The starting design was a 70-residue minibinder that laid two helices against its target, threonylcarbamoyl-AMP synthase. Every structure here was computed, and so was every verdict on whether a change strengthened, weakened or maintained binding.

The target sequence was: MDLSLLPAMRVLNGGGLIAYPTEAVFGLGCDPLDRGAVERLRRLKGRPQGKGLILIANRVDALMPYLAATPAQLDQALATWPGPVTWVLPCRADVPVWLTGGRRTVAVRVTDHTLAARLSDGFGDALVSTSANRRGARPARTASEAQWRLGRHVDHVVPGATGGRARPSEIRDGTTGATLRR

The binder began as: MRRLALAKIRRFAESEDGQFREEGEDVRISVPFENRNGERVTVTMVIGGDDPYLEVYREFVRELFRVLDE

On the binder's first helix, Leu4 rested against the target's Leu33, Pro65 and Tyr66, while Lys8 paired with the target's Asp31. On the second, Arg58 reached the acidic loop residues Asp31 and Asp34, and Phe65 lay against the target's Met1, Leu6, Met9 and Arg10. This design was the first template, and each mutant was built on, and compared with, the best design so far.

The first mutant, Lys8Gln with Arg11Ala, was predicted to bind far worse. In the template, Lys8 had formed its salt bridge while leaning on the target's Phe123 and Asp125, and Arg11 had hydrogen-bonded to the target's Asn58. The mutant could not be placed reliably. Removing positive charge beside acidic residues was a plausible cause, though either substitution could have been responsible.

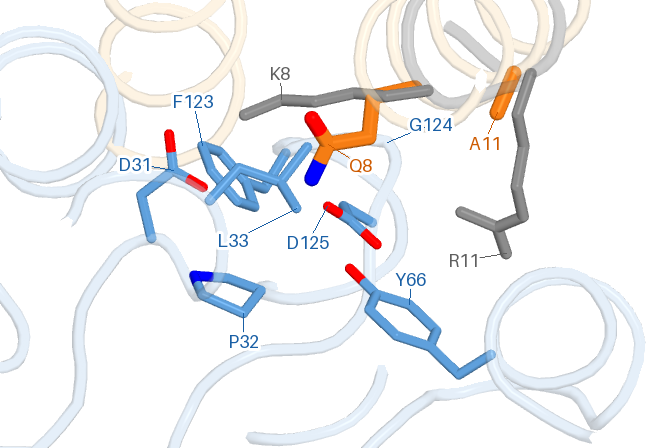
Lys8Gln and Arg11Ala are overlaid on the template's pose near target Asp31, Phe123 and Asp125, with old side chains gray, new ones orange and target residues blue. Throughout, dashed lines are the polar contacts of just the one model drawn; a bond that most other predictions lack is treated as absent in the text.

Ala7Tyr with Leu54Val was expected to hurt. Tyr7 kept alanine's contact with the target's Pro65 and added a hydrogen bond to the backbone of its Asp61. However, the shorter Val54 hardly reached the target's Leu33, and the binder's Arg11 lost its bond to Asn58. Those losses may have outweighed the gain.

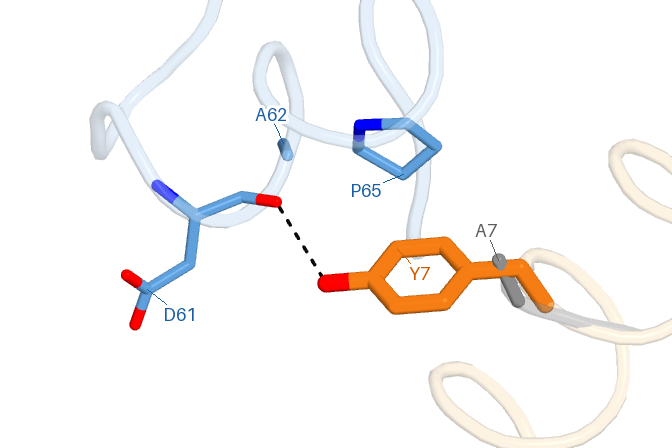
Ala7Tyr is shown with target Asp61, Ala62 and Pro65.

By the model, Arg11Glu with Phe65Trp was much less likely to bind. No dependable pose emerged. Glutamate reversed a charge near the target's Asp61, Asp121 and Asp125, and tryptophan needed more room than the phenylalanine had occupied, so repulsion and crowding were both possible.

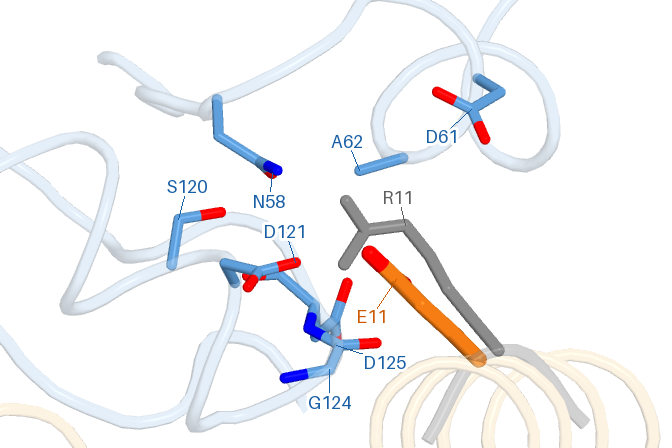
Arg11Glu is overlaid on the template's pose near target Asn58, Asp61, Asp121 and Asp125.

Predicted binding also fell steeply with Lys8Met and Leu68Ile, and the binder's placement was uncertain. Leu68 had only grazed the target's Met1 and Leu3, so suspicion fell on position 8. Methionine has much of lysine's reach, but no charge to offer the target's Asp31.

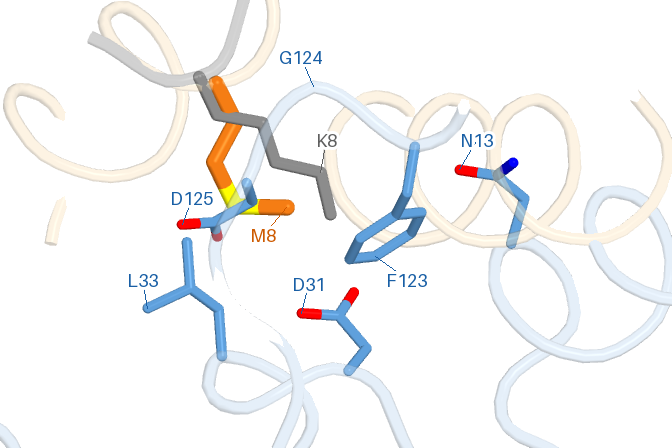
Lys8Met is overlaid on the template's pose near target Asp31, Phe123 and Asp125.

Leu4Lys with Ala5Tyr was expected to hurt badly. Leu4 had nestled among the target's Leu33, Pro65 and Tyr66, whereas Ala5 had merely brushed Leu33. With no trustworthy pose, the cause remained an inference: a charge probably suited that hydrophobic patch poorly, and the bulky tyrosine may have added to the trouble.

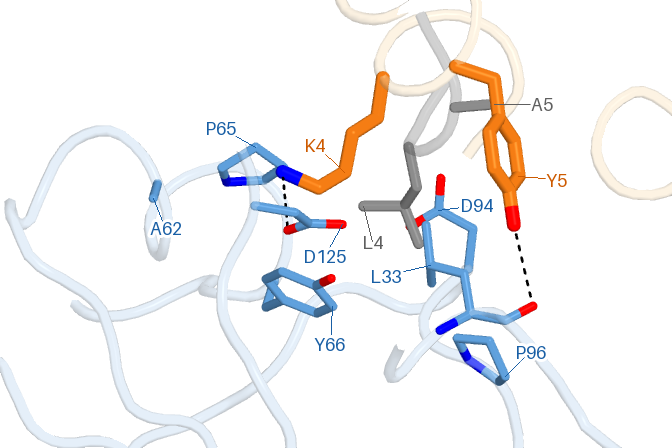
Leu4Lys and Ala5Tyr are shown near target Leu33, Pro65 and Tyr66.

The mutant carrying Met1Phe and Phe12His was predicted to bind worse. At the binder's tip, phenylalanine met the target's Leu33 and Trp98 just as methionine had. His12, like Phe12, only skimmed the target around Gly122 and Gly124. The contacts did not explain the decline.

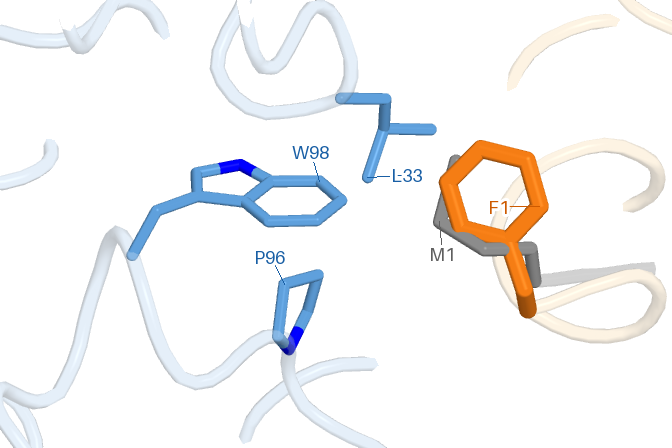
Met1Phe is shown with target Leu33, Pro96 and Trp98.

Lys8Tyr with Glu16Ala made binding far less likely, by the model. The substitutions removed the charge facing the target's Asp31 and shortened a side chain that had touched its Met1, leaving no convincing pose. Every neutral replacement for Lys8 had now accompanied a large drop, which suggested that the charge mattered, although none had been tested alone.

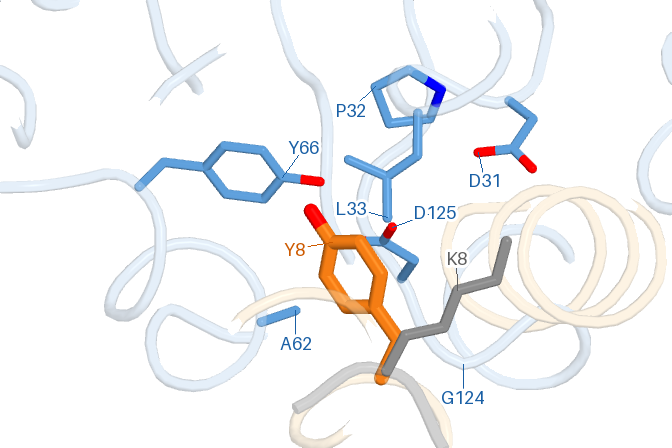
Lys8Tyr is overlaid on the template's pose near target Asp31, Leu33 and Asp125.

For Tyr57His with Arg58Gly, the prediction was much worse binding, again without a settled pose. Tyr57 had been peripheral, but Arg58 had bridged to the target's Asp31 and Asp34 and hydrogen-bonded to the backbone of its Asn13. Glycine offered no side chain for those interactions and also tends to loosen helices, making it the likelier cause.

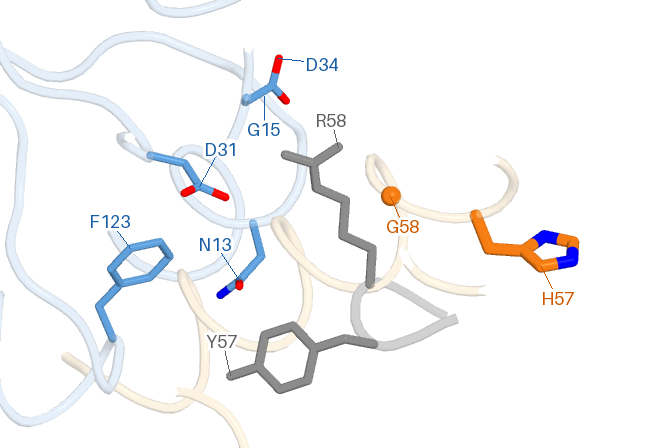
Tyr57His and Arg58Gly are overlaid on the template's pose near target Asn13, Asp31 and Asp34.

Tyr57Ile with Val61Ala left predicted binding about the same. Ile57 remained marginal, and Ala61 still touched the target's Asn13 as valine had. Elsewhere, the binder's Leu54 slipped off Leu33, and its Arg58 traded packing against Asp34 for Gly14. Neither substituted position seemed to need its original bulk, and the template stayed unchanged.

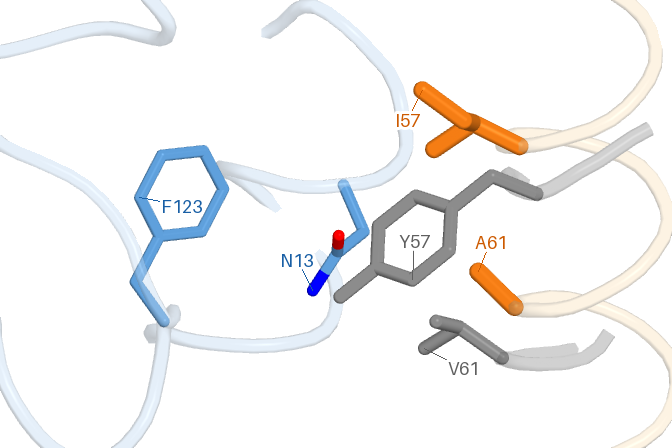
Tyr57Ile and Val61Ala are shown with target Asn13 and Phe123.

Lys8Arg with Arg62Asp was predicted to bind better. Arg8 kept the salt bridge to the target's Asp31, extended it to Asp125 and added packing against Leu33. Arginine's broad charged group may span such a pair of acids more easily than lysine's. On the second helix, Asp62 hydrogen-bonded to the target's Asn13, where Arg62 had made no lasting contact, and the backbone of the binder's Arg58 bonded to Asn13 too. The credit could not be divided, and both substitutions entered the template.

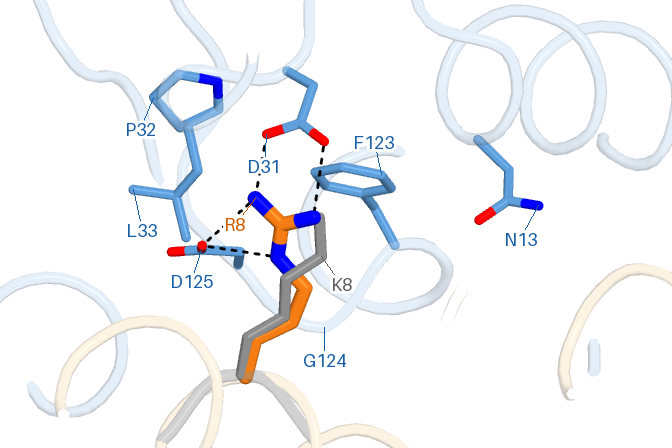
Lys8Arg is shown with target Asp31, Leu33, Phe123 and Asp125.

Arg3Tyr with Ala5Leu was expected neither to help nor to hurt. Arg3 had bonded to the backbone of the target's Pro65 and paired with its Asp94, but had sat beside the like-charged Arg92. Tyr3 gave up those polar interactions and lay against Pro65 and Arg92, while Leu5 reached the target's Leu33. Gains and losses may have cancelled, and neither substitution was adopted from this mutant.

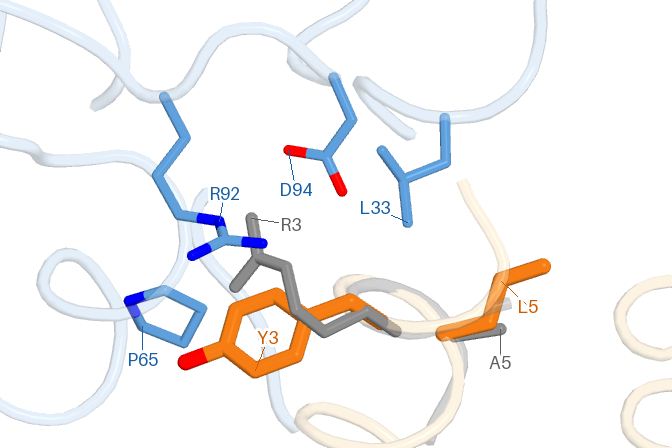
Arg3Tyr and Ala5Leu are shown with target Leu33, Pro65, Arg92 and Asp94.

Arg3Tyr with Phe65Tyr was more likely to bind, by the model. Tyr3 again lay against the target's Pro65 and Arg92. Tyr65 retained phenylalanine's contacts and also touched the target's Asn13, although the binder's Glu16 lost a hydrogen bond to the backbone of Met1. The contrast with the previous mutant pointed toward Tyr65, but did not isolate it, and Phe65 had touched Asn13 in that mutant as well. Both tyrosines were carried forward.

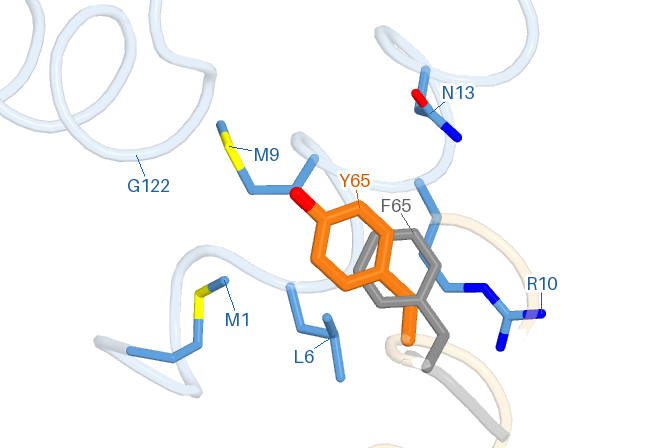
Phe65Tyr is shown with target Met1, Leu6, Met9, Arg10 and Asn13.

Val61Ile with Asp62Glu was predicted to bind worse. Ile61 still met the target's Asn13, while Glu62 made no steady contact where Asp62 had by then been only a glancing one. Asn13 lost its touch with the binder's Tyr65 and its bond to the Arg58 backbone. Despite new contacts along the first helix, the larger side chains may have unsettled the fit here.

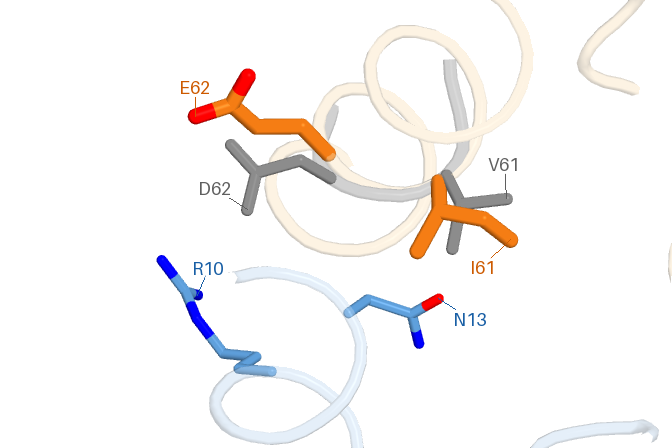
Val61Ile and Asp62Glu are shown with target Arg10 and Asn13.

Arg58Met with Asp69Ser was expected to hurt. Met58 stayed against the target's Asn13 but could not form salt bridges with Asp31 and Asp34. Ser69 reduced the salt bridge with the target's Arg10 to a hydrogen bond and lost contact with Leu6. Weaker charge pairing at either site could have accounted for the result.

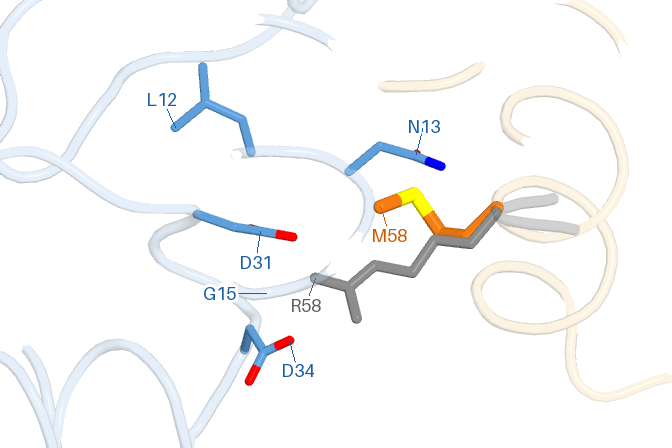
Arg58Met is shown with target Asn13, Asp31 and Asp34.

Pro52Asp with Arg58Lys gave better predicted binding. Lys58 preserved the salt bridges to the target's Asp31 and Asp34, though it dropped arginine's bond to the Asn13 backbone, and the binder's Leu54 regained Leu33. Position 52, in a loop, had no stable target contact before or after. Positive charge at 58 seemed to be what counted, but the contacts did not clearly explain the gain. Both substitutions were kept.

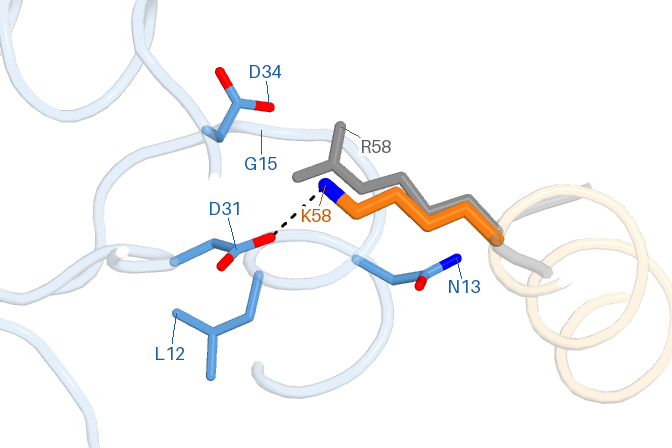
Arg58Lys is shown with target Asn13, Asp31 and Asp34.

That mutant was the best overall, with a confidently modelled interface, and was predicted to bind far better than the start. It carried Arg3Tyr, Lys8Arg, Pro52Asp, Arg58Lys, Arg62Asp and Phe65Tyr.

Its sequence was: MRYLALARIRRFAESEDGQFREEGEDVRISVPFENRNGERVTVTMVIGGDDDYLEVYKEFVDELYRVLDE

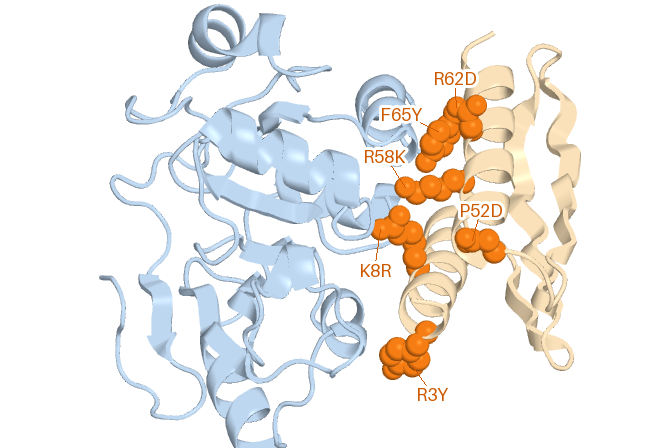
The whole final complex is shown with the target pale blue, the binder pale orange and the side chains that differ from the start as orange spheres.

With every substitution made in a pair, the lessons remained inferences. Above all, the predictions favored positive charge facing the target's acidic loops: arginine at binder position 8 for Asp31 and Asp125, and lysine at 58 for Asp31 and Asp34. They favored keeping the binder's Arg11, which ended up bonded to the backbone of the target's Asp61, and its Asp69 opposite the target's Arg10.

Around those charges, the predictions favored a hydrophobic Leu4 against the target's Leu33, Pro65 and Tyr66, with Leu54 also reaching Leu33, and Tyr65 against the target's Leu6, Met9 and Arg10. Tyrosine was accommodated at binder position 3, and compact side chains at 61 and 62 appeared to suit the target's Asn13. The changes to avoid, on these predictions, were removing the charge at binder positions 8 or 58, removing or reversing it at 11, putting a charge at 4, and crowding the helix that faces Asn13.